# Two helices on a CopG-type protein: a residue-by-residue design log

## The target and its site

The target was a ribbon-helix-helix protein CopG domain-containing protein from Bacillota, possibly one domain of a longer chain. Proteins of the CopG family are typically small DNA-binding regulators.

Target sequence: MRIRNNKVNVFLSDDEKFILKRASSKLNLSQSEYIRNLIVGYEIKIPEVKEEPKPKKEEYIIENIAKALEENIECLIKVKNKFHYLGYFEDERAIGTKIEYLKLQNTTLNKYIPIENDKDNAT

The binder was a 65-residue minibinder with two helices.

Starting binder sequence: GEISPDRIYIVKKIVQRLVFGLQFADDQLDSSTDRRGRKELRRIIFDLVDALHNVFEFFLRLLER

Computed backbone of the complex, before any changes:
Amino acid sequence: MRIRNNKVNVFLSDDEKFILKRASSKLNLSQSEYIRNLIVGYEIKIPEVKEEPKPKKEEYIIENIAKALEENIECLIKVKNKFHYLGYFEDERAIGTKIEYLKLQNTTLNKYIPIENDKDNAT
Amino acid sequence: GEISPDRIYIVKKIVQRLVFGLQFADDQLDSSTDRRGRKELRRIIFDLVDALHNVFEFFLRLLER
Repeated sequence: MRIRNNKVNVFLSDDEKFILKRASSKLNLSQSEYIRNLIVGYEIKIPEVKEEPKPKKEEYIIENIAKALEENIECLIKVKNKFHYLGYFEDERAIGTKIEYLKLQNTTLNKYIPIENDKDNAT
Repeated sequence: GEISPDRIYIVKKIVQRLVFGLQFADDQLDSSTDRRGRKELRRIIFDLVDALHNVFEFFLRLLER
């Protein structure tokens, strides 16, 4: 249960404060939520559950999770390259370590997906 | 197995939302015009990666049971 435990203090001009308040109100968000959305891009409204009648096969769902993890890894590799380009070399090294760990997790997860990993000689 | 399908489905949704967050942060990293915004984005990216790692570690332990 960790949400947010860091605070950043900023000073805004009167105009900046007005713009922030107006923009956040337009989206029906608190000012903090609006700022976080600009930074993270995590759409809070997506968490509203859309009850989709999905198939209840665990193997199918696990395969989709493995694919989603692969998408996360691909995105992190792009981020790692941007850290290099932008000169954030310590962060580049740190994220590289996390990428390798996620790849190991994905390999382990693939053992629970039927067929293609264990059935035949590796292709 | 003793994992309910509902728990697996929730993990899937969380992982899919994390990829959207990472994709957005990656795009914003290109679009950010100042150093302060980029610093915040880097911190948020690592928080998302830590969340992803924790969710998958939890999920893999569920699958092993």

Every structure and every binding effect described here was computed, not measured.

The site lies mostly on target helices, between Y60 and Y112. Greasy side chains such as I65, L69, L76 and L109 run through it. Charged ones, including K82, D91 and K98, sit among them, and Y60, Y101 and Y112 add aromatic rings. In the starting design, V11 and V15 of binder helix 1 lay against target I65 and A68, while D26 formed a salt bridge, a pairing of opposite charges, with target K82. On binder helix 2, F46 sat among target F83, A94 and I95, and F56 met I65, L69 and L109.

## Helix 2 positions without steady contacts

The first variant carried E40Y, at the start of binder helix 2. It is expected to bind about as well as the starting design, which stayed the best design so far. Neither the glutamate nor the tyrosine held a steady contact with the target, and the only listed change was that binder L22 lost target C75. With no partner at position 40, exchanging a charge for an aromatic ring probably had little to act on.

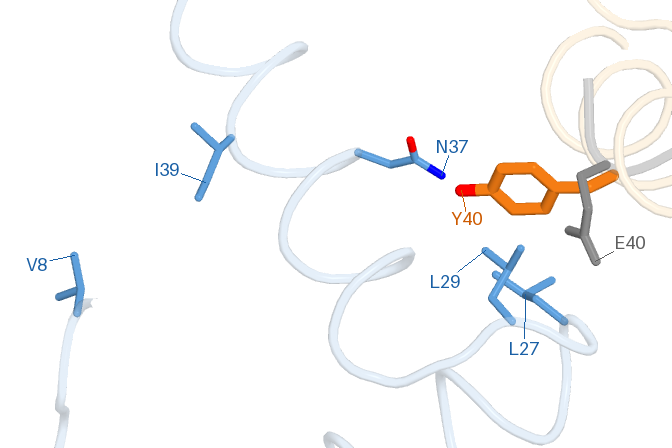
Close-up of E40Y, with the old side chain in gray, the new one in orange and target residues V8, L27, L29, N37 and I39 in blue. Throughout, dashed lines are the polar contacts of just the one model drawn; a bond that most other predictions lack is treated as absent in the text.

The next variant joined A51R/F58Q, both on binder helix 2. It is expected to be a much stronger binder than the starting design, and both mutations were carried forward. Neither position had a steady target contact before or after. The binder did settle differently, however: P5 and I8 on helix 1 reached target Y60, and I8 also met I65, while L22 lost C75. The added greasy contact at the start of helix 1 may explain the gain, but the two mutations were not tested apart.

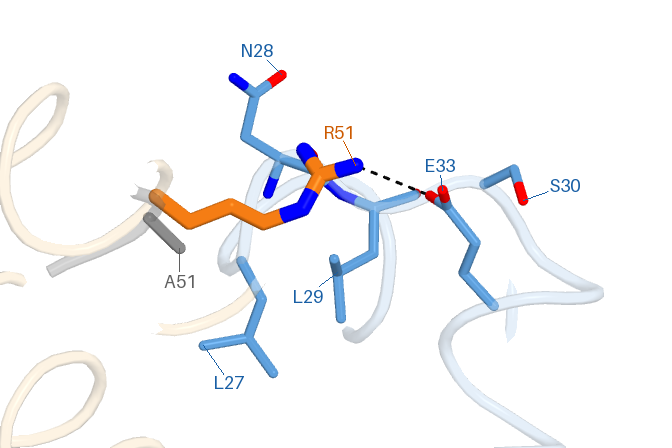
Close-up of A51R beside target residues L27, N28, L29, S30 and E33.

## The tail of helix 2 against Q105, L109 and Y112

Q28R/L60M changed one residue on each binder helix. This variant is expected to be a weaker binder than the best design so far, so neither mutation was kept. Position 28 had no steady contact in either form. L60 had rested against target Q105, T108 and L109, and methionine kept only the last two. Binder L29 also lost K82, although L22 regained C75 and R38 met Y88. The lost contacts may have outweighed the new ones, with the share of each mutation unknown.

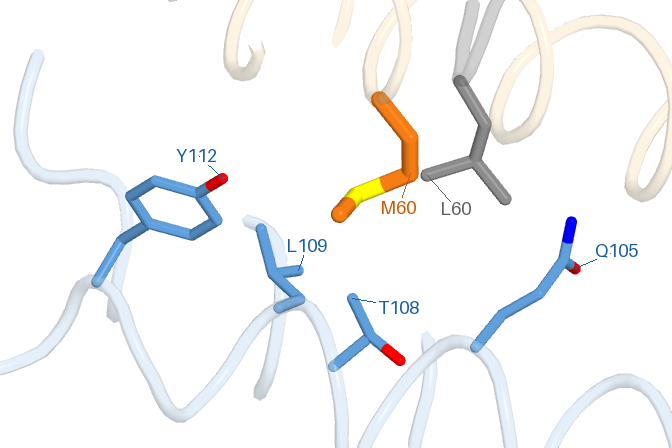
Close-up of L60M beside target residues Q105, T108, L109 and Y112.

L41A/L63R came next, both on binder helix 2. The pair is expected to make a weaker binder, and it was set aside. Position 41 touched nothing steadily with either residue. L63 had lain against target I62 and Y112; arginine kept Y112 but lost I62. Across the interface, P5 and I8 lost Y60, and I8 lost I65 as well. A charged arginine is a poor match for greasy I62, which may be part of the cause, though L41A cannot be ruled out.

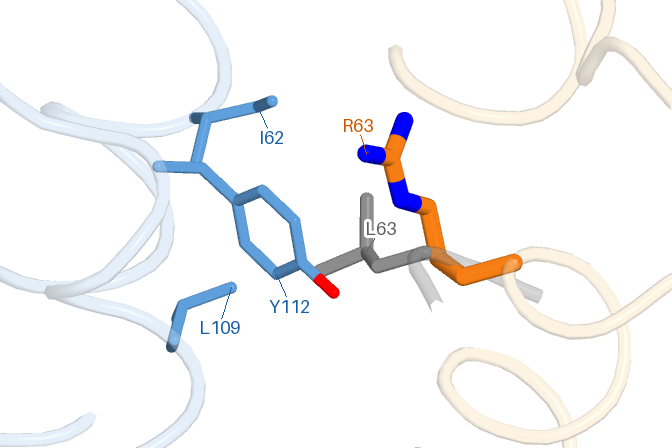
Close-up of L63R beside target residues I62, L109 and Y112.

## From Y88 and D91 to the end of the chain

With R42I/E57H, two charged residues of binder helix 2 were replaced. Predicted binding was about level with the best design so far, which stayed unchanged. R42 had made a hydrogen bond to target Y88 and a salt bridge with D91. Isoleucine lost both, yet still lay against F83, Y88 and D91. H57 brushed Y101 as well as Q105, where E57 had only grazed Q105. R38 gained Y88, while P5 and I8 lost Y60 and K12 lost a salt bridge with E59. Isoleucine's greasy contact with F83 and Y88 may have offset some of these losses.

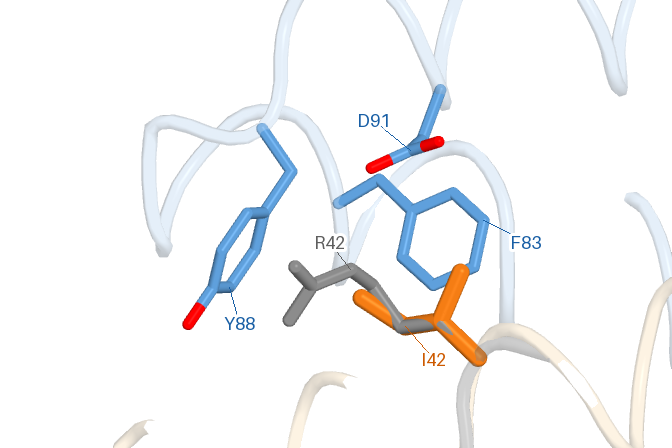
Close-up of R42I beside target residues F83, Y88 and D91, with the old binder laid onto the new pose.

G21A/L60Y placed a small change on binder helix 1 and a large one on helix 2. The variant is expected to bind about as strongly as the best design so far, and was not adopted. Position 21 had no steady contact in either form. The binder's new tyrosine at 60 kept all of leucine's neighbors, Q105, T108 and L109, and its side chain added hydrogen bonds to the target backbone at Q105 and L109. R38 met Y88, but D30 no longer rested against K82. Tyrosine is both aromatic and able to hydrogen-bond, which plausibly let it stand in for leucine here.

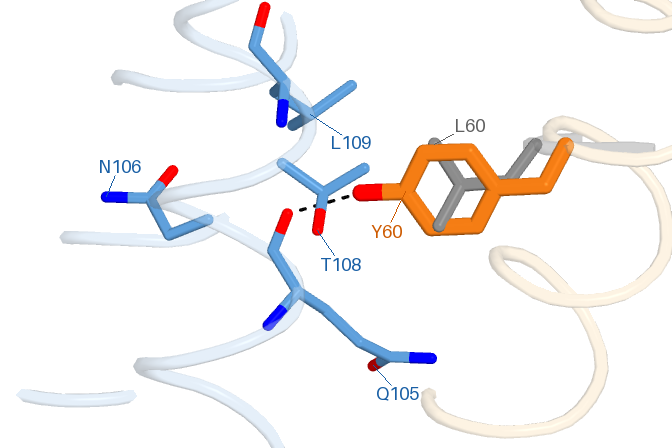
Close-up of L60Y beside target residues Q105, N106, T108 and L109.

R65N altered the binder's final residue, which lies in a loop. No real change in binding is expected, and the best design so far kept its arginine. Neither side chain had a steady partner on the target, though the modelled pose moved somewhat. A charge without a partner probably contributed little.

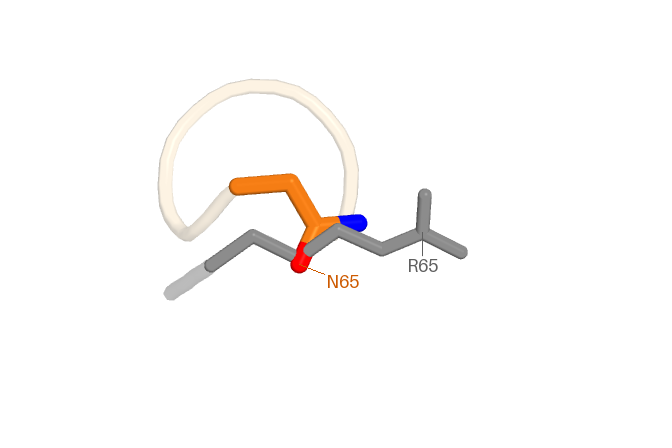
Close-up of R65N, where no target residue is close enough to be drawn.

## Positions 48 and 14, one on each helix

L48R put a positive charge in the middle of binder helix 2. It is expected to be a weaker binder than the best design so far and was not kept. Neither leucine nor arginine had a steady target contact in this comparison. Elsewhere, L22 gained C75 and L29 lost K82 as the pose moved. One contact won and one lost do not clearly explain the decline.

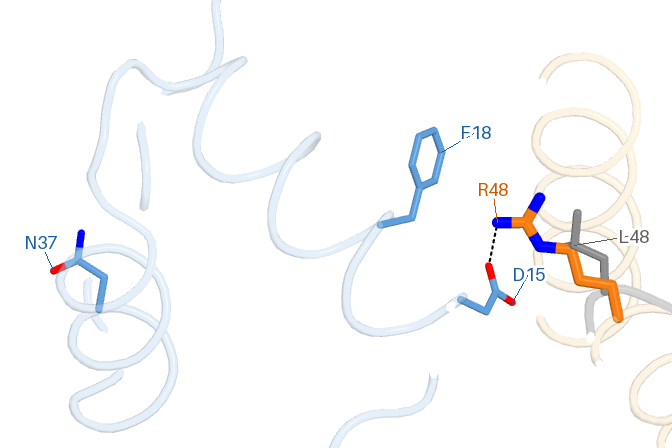
Close-up of L48R beside target residues D15, F18 and N37.

I14N exchanged a greasy residue for a polar one on binder helix 1. The variant is expected to perform much like the best design so far, which was retained. Position 14 made no steady contact before or after, and despite a small movement of the pose no contacts were listed as gained or lost. The target seems to have little hold on this side chain.

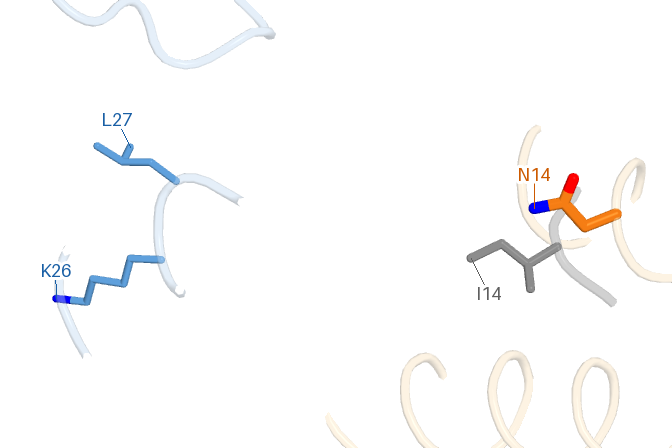
Close-up of I14N beside target residues K26 and L27.

## The start of helix 1 at Y60, and its surroundings

I8W/L29N changed both ends of binder helix 1. The pair is expected to be a much weaker binder, and both mutations were dropped. Isoleucine 8 had nestled against target Y60, I61 and I65, and L29 against K82 and F83. The variant's pose was too uncertain for any new contacts to be read. Tryptophan's bulk and asparagine's polarity are both plausible causes, and this pairing cannot separate them.

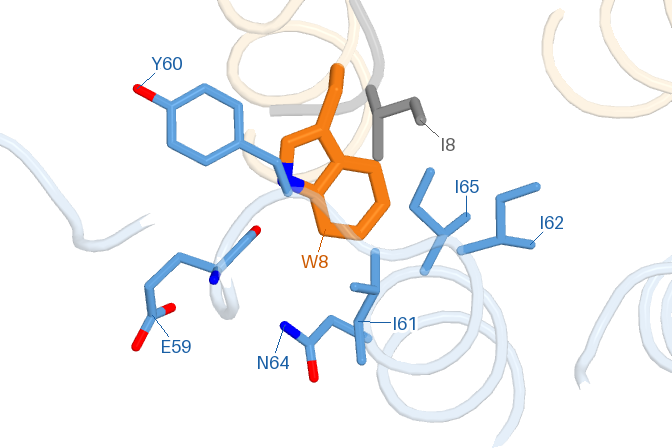
Close-up of I8W, laid onto the earlier design's pose, beside target residues E59, Y60, I61, I62, N64 and I65.

D47N removed a negative charge from binder helix 2. Its predicted binding is roughly equal to that of the best design so far, which did not change. The aspartate had only grazed target L29, and the asparagine had no steady contact. Binder I10 gained target P47, while P5 and I8 lost Y60 and K12 lost its salt bridge with E59. The charge at 47 had no close partner, so losing it probably cost little; why the other losses did not show is unclear.

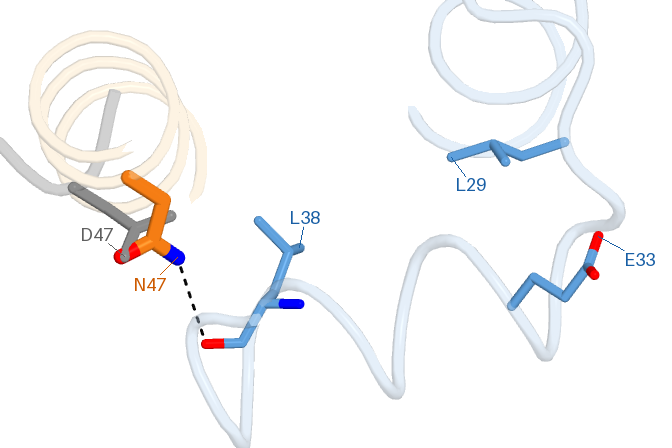
Close-up of D47N beside target residues L29, E33 and L38.

I8M tested methionine alone at position 8. It is expected to be neither clearly stronger nor clearly weaker than the best design so far, and isoleucine stayed. Methionine gave up target Y60 and I65 but kept I61 and added I62. Being greasy and flexible, it may simply have found an equivalent set of partners.

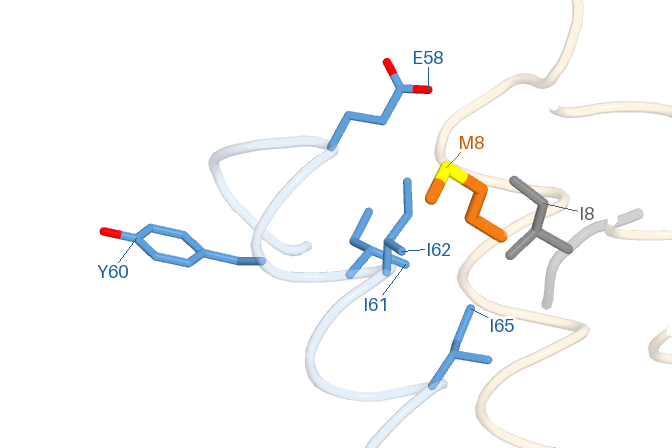
Close-up of I8M beside target residues E58, Y60, I61, I62 and I65.

## The middle of helix 1 at N72, C75 and L76

V19L/L22I reshaped two greasy residues on binder helix 1. The variant is expected to be a stronger binder than the best design so far, and both mutations were carried forward. V19 had touched target E71 and N72; leucine kept them and added C75, though the backbone hydrogen bond from position 19 to N72 was no longer seen. At 22, isoleucine exchanged N72 for C75 and kept L76. K12 lost its salt bridge with E59, and D30 its contact with K82. Closer greasy contact around C75 may account for the gain, which belongs to the pair.

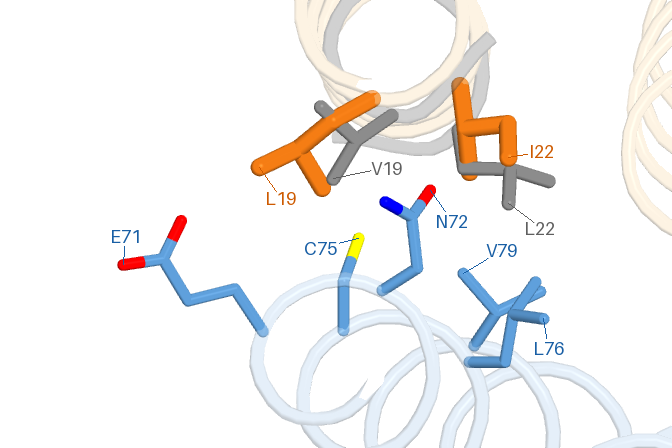
Close-up of V19L/L22I beside target residues E71, N72, C75, L76 and V79.

Q28E/E57R then changed the charge at one position on each binder helix. Predicted binding stayed about the same, and neither mutation was kept. Position 28 still had no steady contact, and R57 only skimmed Q105, as E57 had. L29 gained L86 and D30 regained K82, without a clear predicted benefit. Charge probably matters little where the target offers no close partner.

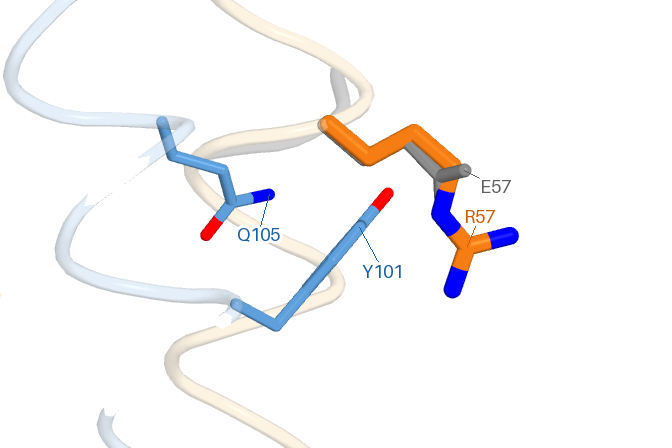
Close-up of E57R beside target residues Y101 and Q105.

## Helix 2 at I65, L69 and N72

F56M replaced an aromatic ring on binder helix 2 with a flexible chain. On its own, this mutation is expected to give a stronger binder than the best design so far, and it was carried forward. Methionine kept target I65 and L69 but lost L109. Meanwhile, I8 and F59 both gained I62. The slimmer side chain may have let its neighbors settle more closely.

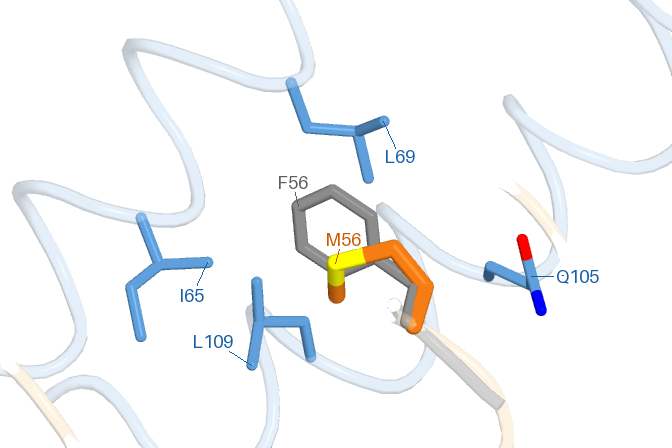
Close-up of F56M beside target residues I65, L69, Q105 and L109.

L52V shortened a greasy residue on the same helix. The variant is expected to bind about as well as the best design so far, and leucine was retained. L52 had lain firmly against target L69, N72 and L102, whereas valine only skimmed them. L19 lost its backbone hydrogen bond to N72, but M56 recovered L109, which may have balanced valine's shorter reach.

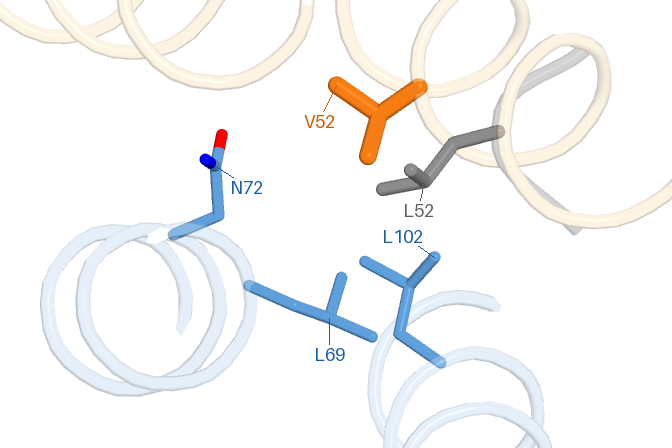
Close-up of L52V beside target residues L69, N72 and L102.

## The Y60 and Q105 patches

I8K/H53M altered one contact residue on each binder helix. Its predicted strength is close to that of the best design so far, which was left as it was. Lysine 8 kept I61 and formed a salt bridge with target E58, but lost Y60, I62 and I65. M53 touched K98, Y101 and L102 and kept the backbone hydrogen bond to Q105, without histidine's side-chain bond. P5 and Y9 lost Y60, and F59 lost I62. The new charge pairing with E58 may have offset some of the lost greasy contact.

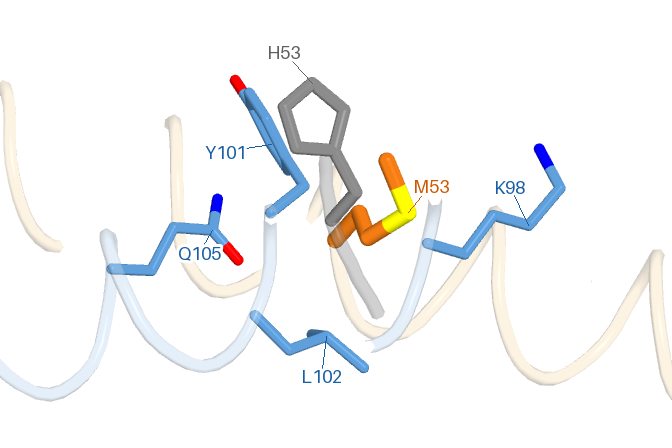
Close-up of H53M beside target residues K98, Y101, L102 and Q105.

I14K/E57L changed one residue on each binder helix. The variant is expected to match the best design so far without surpassing it, so neither mutation was adopted. K14 found no steady partner. E57 had formed a hydrogen bond to target Q105, while leucine, whose side chain cannot form one, merely grazed it. That bond probably adds little to predicted binding.

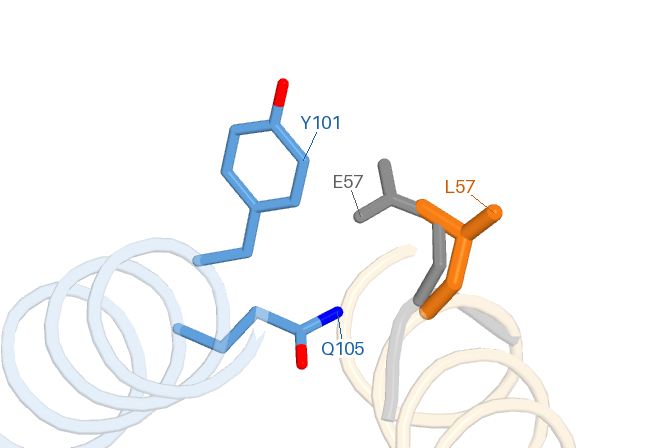
Close-up of E57L beside target residues Y101 and Q105.

## The best design overall

The best design combined A51R/F58Q, V19L/L22I and F56M, and is expected to be a much stronger binder than the starting design.

Final binder sequence: GEISPDRIYIVKKIVQRLLFGIQFADDQLDSSTDRRGRKELRRIIFDLVDRLHNVMEQFLRLLER

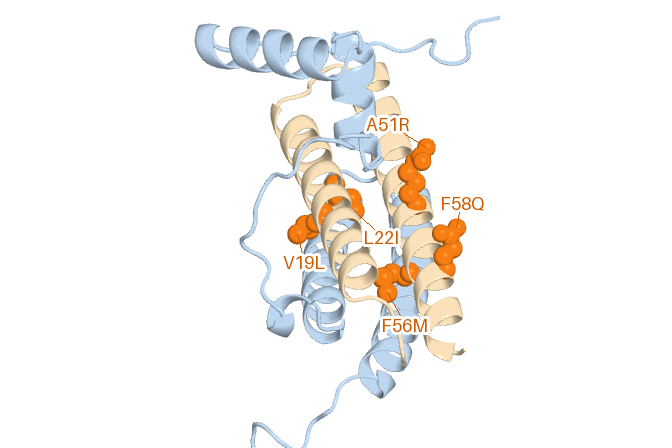
The whole final complex, with the target in pale blue, the binder in pale orange and the side chains that differ from the start as orange spheres.

## What this target wants from a binder

The predictions favor a greasy seam along both binder helices. On helix 1, V11, V15, L19 and I22 follow target I65, A68, C75 and L76. The L19/I22 pair was favored over V19/L22, though only as a pair. On helix 2, F46, V49, L52, M56, F59 and L60 cover the stretch from F83 and L76 to L109. Methionine at 56 has the clearest support, having been tested alone.

Position 8 tolerated isoleucine, methionine and, alongside H53M, lysine. Tryptophan there is best avoided, with the caution that it was tried only with L29N. At 60, leucine or tyrosine looks safer than methionine, and at 63 leucine looks safer than arginine, but those comparisons also involved paired mutations.

Charge appears useful where it has a partner: D26 and D30 face K82, D50 faces K98, and R42 faces D91. Even so, R42I together with E57H brought no predicted loss, so the R42 pairing may not be essential. Position 57 accepted several kinds of side chain, always in paired variants.

Finally, a position without steady contacts is not always free to change. Positions 14, 40 and 65 were tolerant, but L48R alone was predicted to weaken binding, while A51R/F58Q brought a large predicted gain.